Mutational analysis of a minibinder against bacterial ribonuclease P protein

The target was the protein component of bacterial ribonuclease P, with the sequence: MLSRANRLTLGVDYRSVVRRGTRCAGAHTVTHIMARSDDDVRFGFIVSKAVGNAVVRNTVRRRLKAVCHEALAELDPGRDVVIRALNVSADADFATLRAEVLRCLRRGRA

The starting design was a minibinder of 77 residues: ESPLERFVRENFEDLGVAYSDATVRNIARKTDDLVDDDDLDKARGLAQVFLEEYYDARGVPERRYRRAWRLRRRRRQ

The two are predicted to dock like this:
């Protein structure tokens, strides 16, 4: 379960990470990673209406949050991350989403 | 006019940048497609991604619109 302390909540922060972060695209997701000046690690999520209905979008969001929670144990500190689920993410199994996202998160090591 | 449309329009007016009603609606629609519910602050942040693209295409210096958004955020607090 991804705690509140590890969640990106402010719109200005979403904008900064999407515009200024390093972009890593996979088949089902796009991950943006930006270094922070402190040790905090925060994740934000963009799951568009095109992904599916509310049930489908909540499932995709929950899966991405689970991957990020797992990743906290191995990631270097000091980063803001925004993950955008592409429309096809609803068709991917969890293992596929997990491998794709972890690949991007590991590349963003500071 | 939705709150997101008003936000976009006010941003154009604050910077004195020429715009049309169609552009306001288009940016608001693209933003609304990305945000699936009631998080207006997140929606405003994502609208600013599209506004930055619009300003960059028209040669508005980045420091000009980022400064304006920094000042507006403090005023609203």
């Amino acid at each position: 379960m991804l705690s509140r302390a590890n969640r990106l909540t402010l719109g200005v922060d979403y904008r900064s990470v999407v515009r200024r972060g390093t972009r890593c695209a996979g088949a089902h997701t796009v991950t943006h990673i930006m270094a922070r000046s402190d040790d905090d690690v925060r994740f934000g999520f963009i799951v568009s209406k095109a992904v599916g209905n509310a049930v489908v979008r909540n499932t995709v969001r929950r899966r991405l949050k689970a991957v990020c929670h797992e990743a906290l144990a191995e990631l270097d500190p000091g980063r803001d991350v925004v993950i955008r689920a592409l429309n096809v993410s609803a068709d991917a199994d969890f293992a596929t989403l997990r491998a794709e996202v972890l690949r991007c998160l590991r590349r963003g090591r500071a | 006019e939705s709150p997101l449309e008003r936000f976009v329009r006010e941003n154009f007016e604050d910077l004195g940048v020429a715009y049309s009603d169609a552009t306001v609606r288009n940016i608001a629609r693209k933003t609304d497609d990305l945000v699936d519910d009631d998080d207006l602050d997140k929606a405003r942040g994502l609208a600013q991604v599209f506004l930055e693209e619009y300003y960059d295409a028209r040669g508005v210096p980045e420091r000009r619109y980022r400064r304006a958004w920094r000042l507006r955020r403090r005023r609203r607090q």

All structures and effects on binding described here are a prediction model's estimates, not measurements.

Adding D33E+E52I+E62D to the starting design, the first parent, was predicted to make binding far weaker. In the parent, binder D33 shared a backbone hydrogen bond with target K49, E52 formed salt bridges with target R15 and R19, and E62 paired with target R20. The variant could not be placed reliably on the target. Isoleucine cannot pair with arginine as glutamate does, although its effect was not separable from the two changes in acid length.

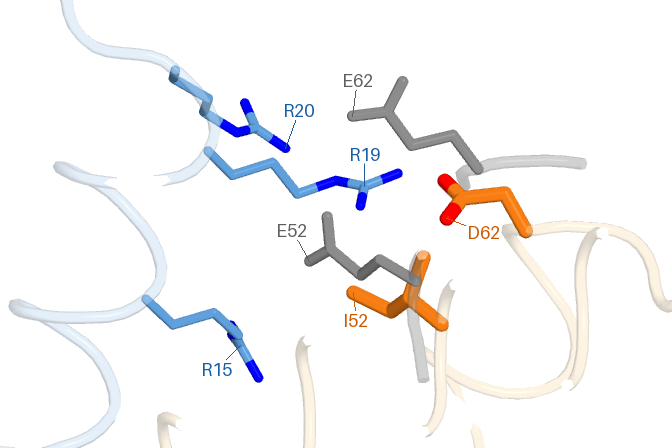
E52I and E62D beside target R15, R19 and R20, with old side chains in gray, new ones in orange and target residues in blue. In every panel, a dashed line is a polar contact in that particular model; only those that persist from model to model count as bonds in the text.

The K42F+Q48W+R73M variant showed greatly reduced predicted binding. Binder K42 had rested against target Y14 and hydrogen bonded to the backbone of target F45, while Q48 and R73 lay against target R15 and V12, respectively. No dependable complex emerged. Phenylalanine cannot donate lysine's hydrogen bond, and tryptophan may have been too bulky.

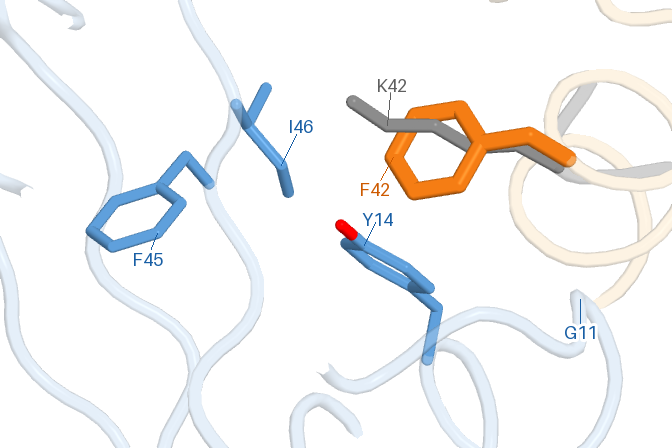
K42F overlaid on the parent's pose, with target G11, Y14, F45 and I46.

For E52K+E53I+R73K, the prediction was a large regression from the parent, with the binding mode unresolved. Binder E53 had only grazed target R19, and R73K preserved the charge beside target V12. The charge reversal at binder position 52 was the likeliest cause, since it would replace attraction to target R15 and R19 with repulsion.

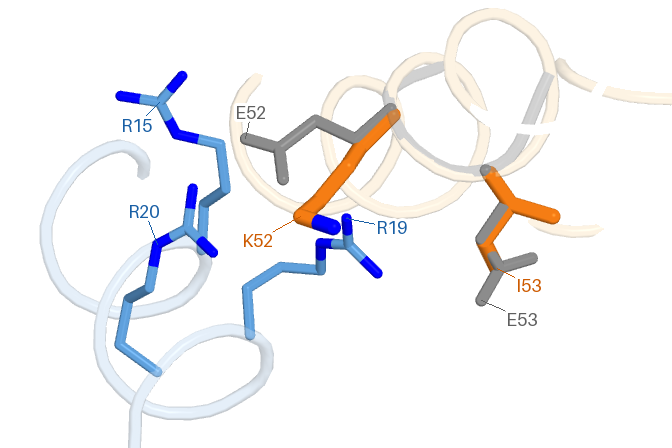
E52K and E53I overlaid on the parent's pose, with target R15, R19 and R20.

Introducing D41L+K42A+V49E was expected to weaken binding severely. Binder D41 and K42 had hydrogen bonded to the target backbone at G11 and F45, which leucine and alanine side chains cannot do. Binder V49 had nestled against target R15, V18 and R19, where a glutamate might be partly buried. Without a credible structure, these costs could not be distinguished.

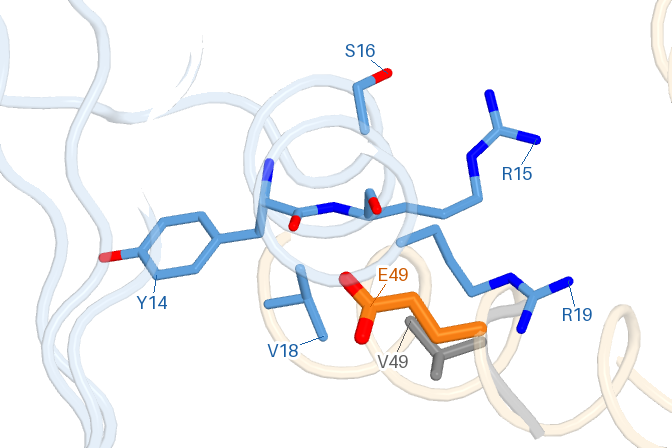
V49E overlaid on the parent's pose, with target Y14, R15, S16, V18 and R19.

The D32E+D36F+L46I variant displayed much poorer computed binding. Binder D32 had paired with target K49, D36 had formed salt bridges with target R57 and R61, and binder L46 had touched target I46. The variant's placement was uncertain. Two mutations were conservative, so suspicion fell on D36F, which offered an uncharged ring to a basic patch.

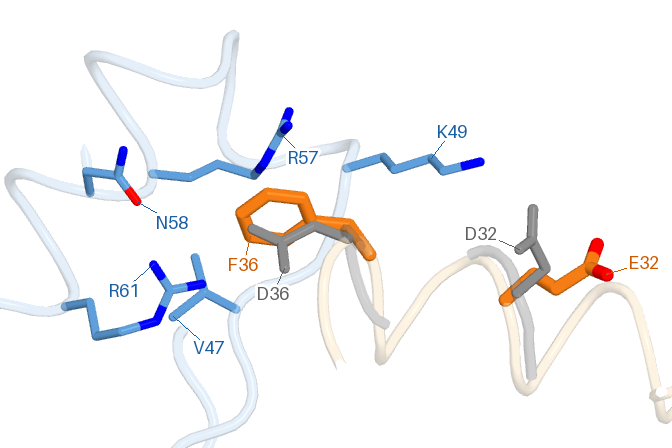
D36F and D32E with target V47, K49, R57, N58 and R61.

V35Q+E62R was modelled as a regression from the parent. Binder V35 had brushed target K49, and glutamine made only glancing contact with target V47, S48 and K49. Binder position 62 gave up its salt bridge to target R20, and both R62 and R66 lay near the like charge of target R19. Target K49 also lost its hydrogen bond from the binder's D32 backbone and its packing with D36, suggesting a disturbance around the binder loop.

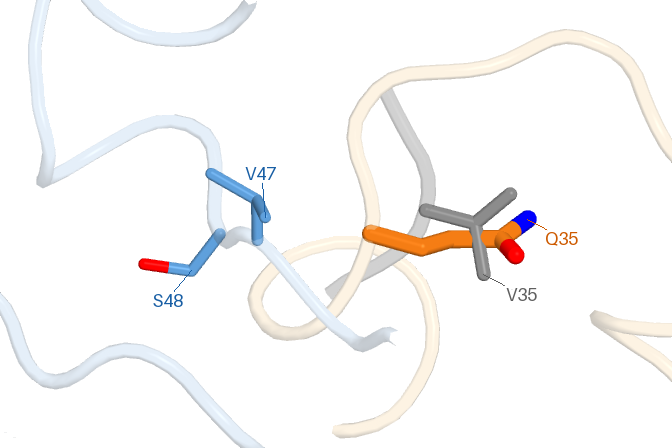
V35Q beside target V47 and S48.

Adding D36G+G45A was predicted to loosen binding greatly, and left no well-defined complex. Glycine removed the binder carboxylate that had engaged target R57 and R61, and probably made the loop more flexible. Binder G45 had lightly touched target G11 and R15, where even an added methyl group may have lacked room.

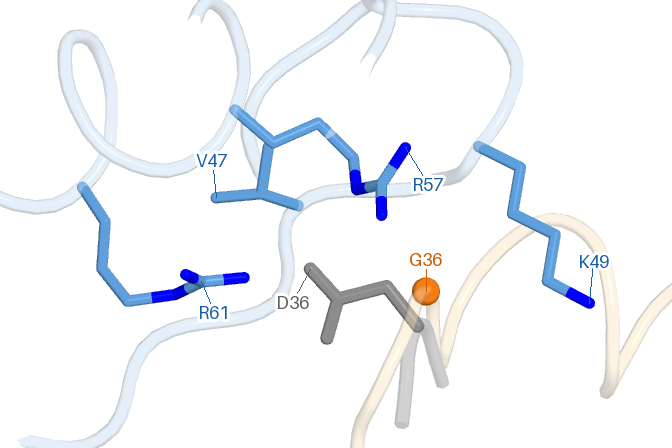
D36G with target V47, K49, R57 and R61.

The G45R+E62W variant showed sharply reduced binding in the model. No trustworthy arrangement was found, but G45R would put a long, positive side chain where glycine had approached target G11 and R15, plausibly causing crowding and repulsion. E62W simultaneously removed an acidic partner of target R20.

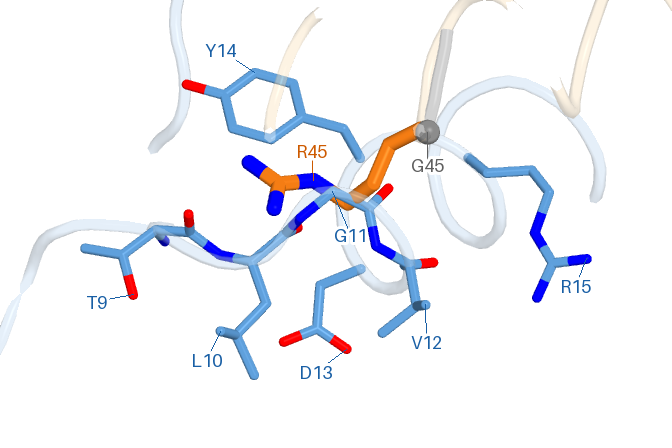
G45R overlaid on the parent's pose, with target residues T9 through R15.

With D41E+E62S, predicted binding fell far below that of the parent, and the binder's position became uncertain. Serine could not keep the salt bridge from binder E62 to target R20. D41E retained its charge, but the extra methylene may have spoiled the hydrogen bond to the backbone of target G11.

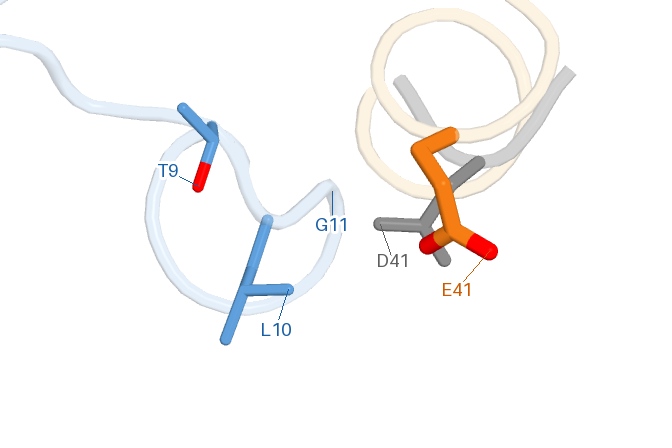
D41E beside target T9, L10 and G11.

Introducing L34H+D56A was expected to make binding much weaker. Binder L34 had made hydrophobic contact with I46 on a target strand, and D56 had formed a salt bridge with target R19. The variant gave no reliable complex. Histidine is a more polar partner for isoleucine and alanine has no charge, so either could have contributed.

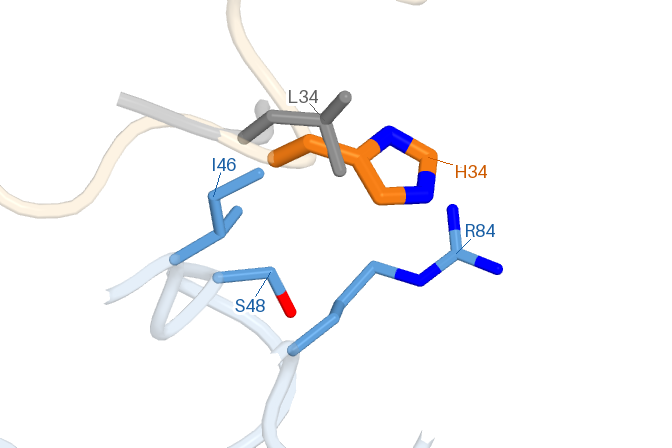
L34H with target I46, S48 and R84.

The L34F+V35I+R73N variant had greatly diminished predicted binding. In the parent, these binder positions had met target I46, K49 (marginally) and V12, respectively, but their new contacts could not be established. Phenylalanine kept position 34 hydrophobic, so shape may also matter there, although the other mutations confounded that reading.

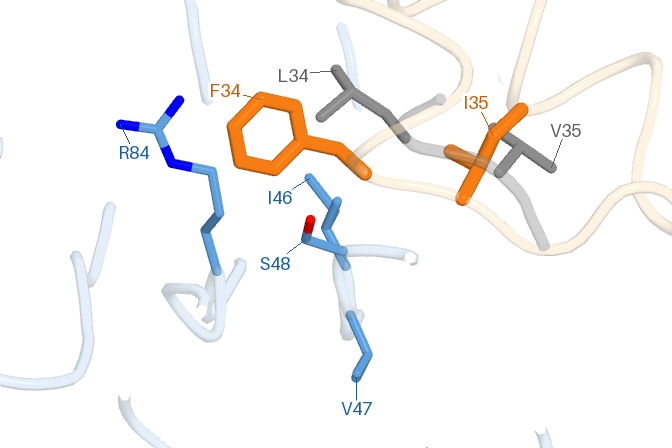
L34F and V35I with target I46, V47, S48 and R84.

For E62R+R74A, the prediction was an improvement, and this variant became the parent. The contacts did not explain the gain. Binder position 62 again lost its bridge to target R20, R62 and R66 approached target R19, and D36 ceased packing against target K49. Binder position 74 had no persistent contact before or after, though alanine may have stabilized its helix. Unlike V35Q+E62R, this variant kept the D32 backbone hydrogen bond, and the contrast suggested that the mutation accompanying E62R decided the outcome.

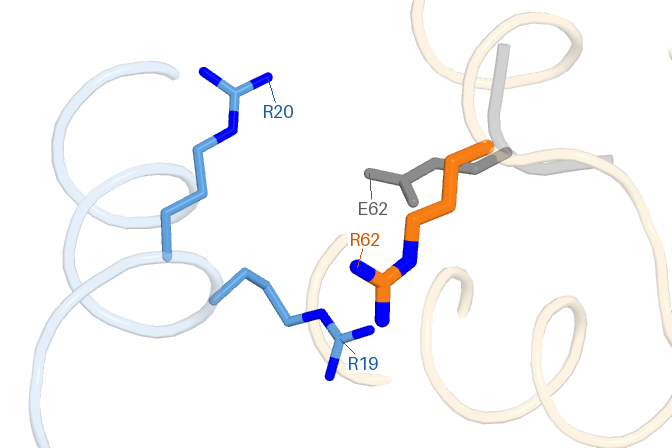
E62R beside target R19 and R20.

Adding F12L+Q48A+R66E to the new parent was predicted to tighten binding, and all three mutations were carried forward. Binder R66 had sat near target R15, R19 and R20, whereas E66 formed a salt bridge with R20. Binder A48 still lay against target R15 without glutamine's hydrogen bond, and position 12 remained outside the interface. Elsewhere, binder L46 gained contact with target Y14 and Y65 hydrogen bonded to target R19, while D32 lost its salt bridge to target K49 and R62 shifted from target R19 toward R20. Turning repulsion into attraction at position 66 was the most plausible benefit, but was never tested alone.

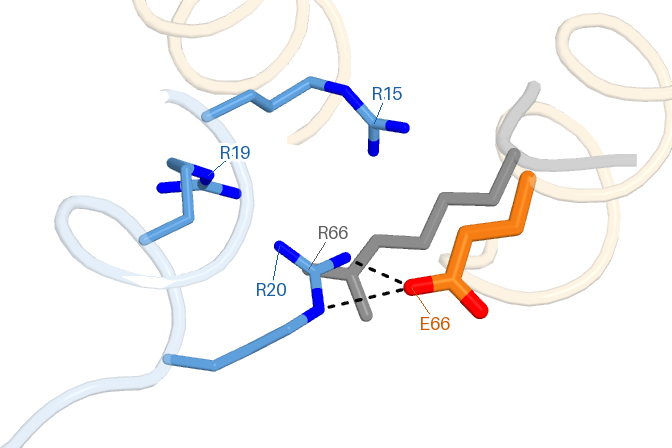
R66E with target R15, R19 and R20.

The D32T+D56T variant showed far lower computed binding than this parent, with no settled placement. Binder D32 had bonded to target K49 through its backbone, which threonine could do in principle, but D56 needed its charge to pair with target R19. Both sites were helical, and the branched threonine may also have suited them poorly.

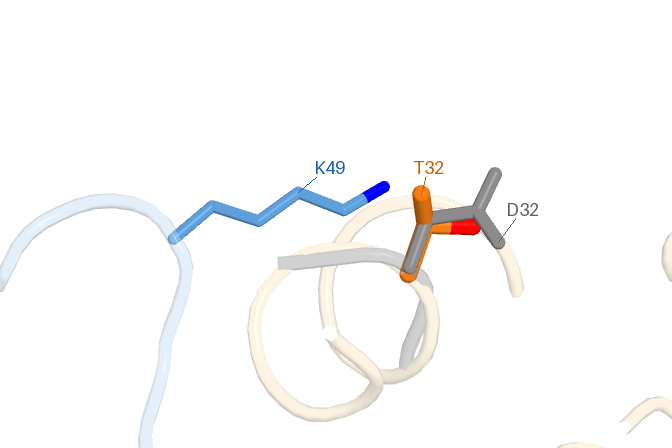
D32T overlaid on the parent's pose, with target K49.

N11M+R58H+W69F was modelled as a large step back from the parent. Binder positions 11 and 58 made no lasting target contact in either design, and F69 lay against target R15 as tryptophan had. The contacts therefore left the loss unexplained, though the smaller ring or changes within the binder's fold may have mattered.

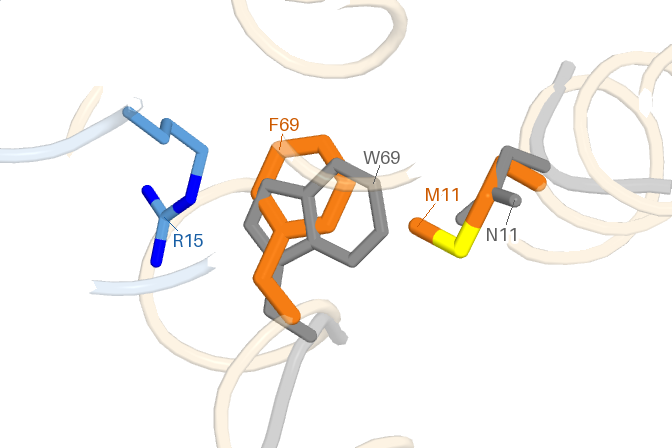
W69F and N11M, shown with target R15.

Introducing V49Q+R73E was expected to weaken binding drastically, and no convincing complex was obtained. Binder R73 had only skimmed target V12, whereas V49 had fitted against target R15, V18 and R19. As with V49E, a longer, polar side chain probably suited that site poorly, since valine and the aliphatic stems of arginines can present a nonpolar surface.

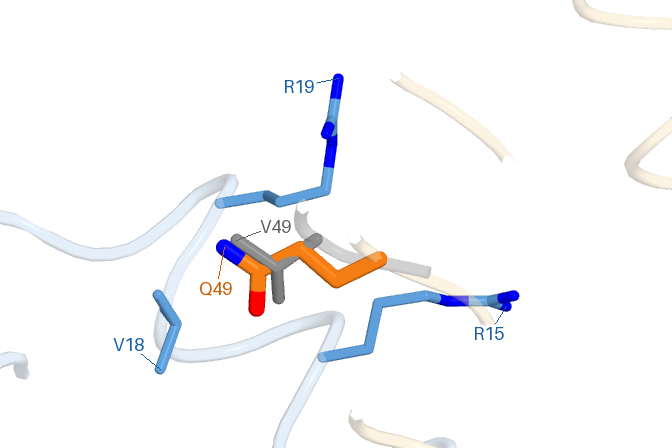
V49Q with target R15, V18 and R19.

The D36S+E53K variant showed reduced predicted binding. Binder S36 stayed against target K49 and R57, replaced the salt bridges to R57 and R61 with hydrogen bonds, and also bonded to the backbone of target V47. Binder K53, like glutamate, scarcely reached target R19. Binder W69 gained contact with target V12, but packing was lost between L46 and target Y14 and between E52 and target R15 and R19. Both mutations made the binder less negative, which presumably lessened its attraction to these arginines.

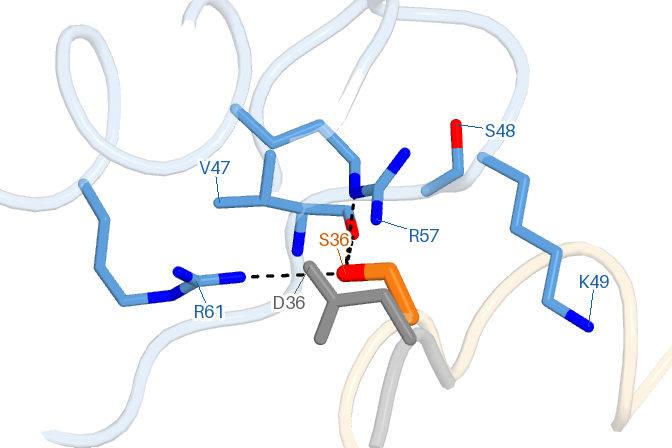
D36S with target V47, S48, K49, R57 and R61.

For R63A+W69F+R73Y, the prediction was a regression from the parent. Binder Y73 packed against target V12 more fully than arginine had, but F69 retained little of tryptophan's contact with target R15, and E52 also lost its packing there. Binder position 63 stayed clear of the interface. Both variants containing W69F thus fared worse, which suggested, without proving, a preference for the larger ring.

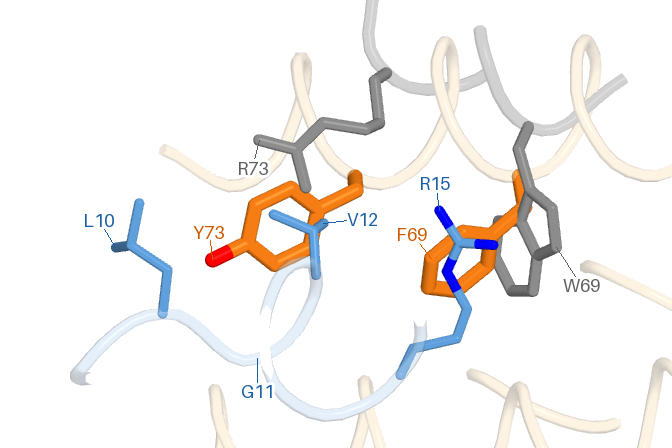
R73Y and W69F with target L10, G11, V12 and R15.

Adding D36F+R62H was predicted to make binding far weaker, and the binder could not be positioned with confidence. R62H removed an arginine that had leaned on target R20 despite their like charges. D36F again eliminated the binder's acid facing target R57 and R61, which seemed the more probable cause.

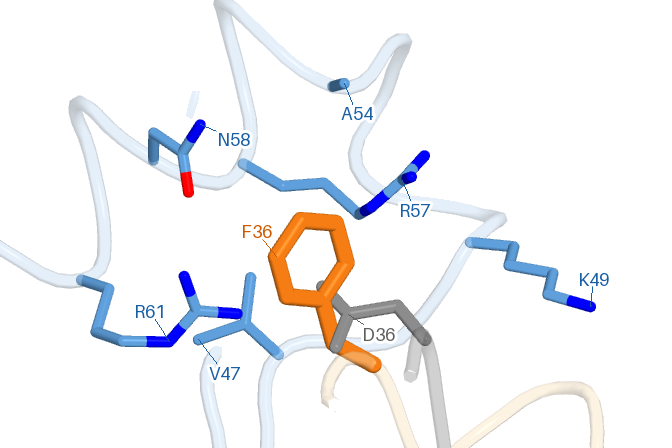
D36F with target V47, K49, A54, R57, N58 and R61.

The best design was therefore F12L+Q48A+E62R+R66E+R74A, which had a confidently modelled interface and far better predicted binding than the starting design. Its sequence was: ESPLERFVRENLEDLGVAYSDATVRNIARKTDDLVDDDDLDKARGLAAVFLEEYYDARGVPRRRYERAWRLRRARRQ

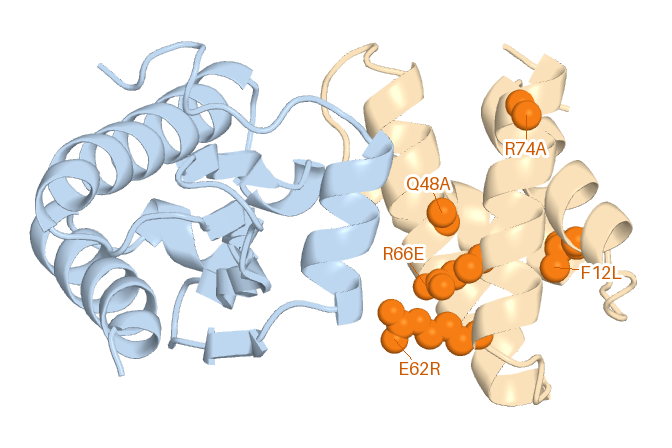
The final complex, with the target in pale blue, the binder in pale orange and side chains that differ from the start as orange spheres.

Overall, the predictions favored a binder that met the target's arginines with well-placed acids: D36 for target R57 and R61, E52 for target R15, R19 and R20, D56 for target R19, and E66 for target R20. Hydrophobic support came from binder L34 and L46 against target I46, the compact V49 against target R15, V18 and R19, and the broad W69 ring against target R15. Hydrogen bonds joined the binder backbone at positions 32 and 33 to target K49, binder D41 and K42 to the target backbone at G11 and F45, and binder Y65 to target R19.

The predictions disfavored variants that removed the binder's acids at 36, 52 or 56, made position 49 polar, enlarged G45, or replaced L34, D41, K42 or W69. Not every salt bridge was needed, since those of binder D32 and E62 were absent from the best design. Because every variant combined mutations, these preferences remained inferences about individual positions.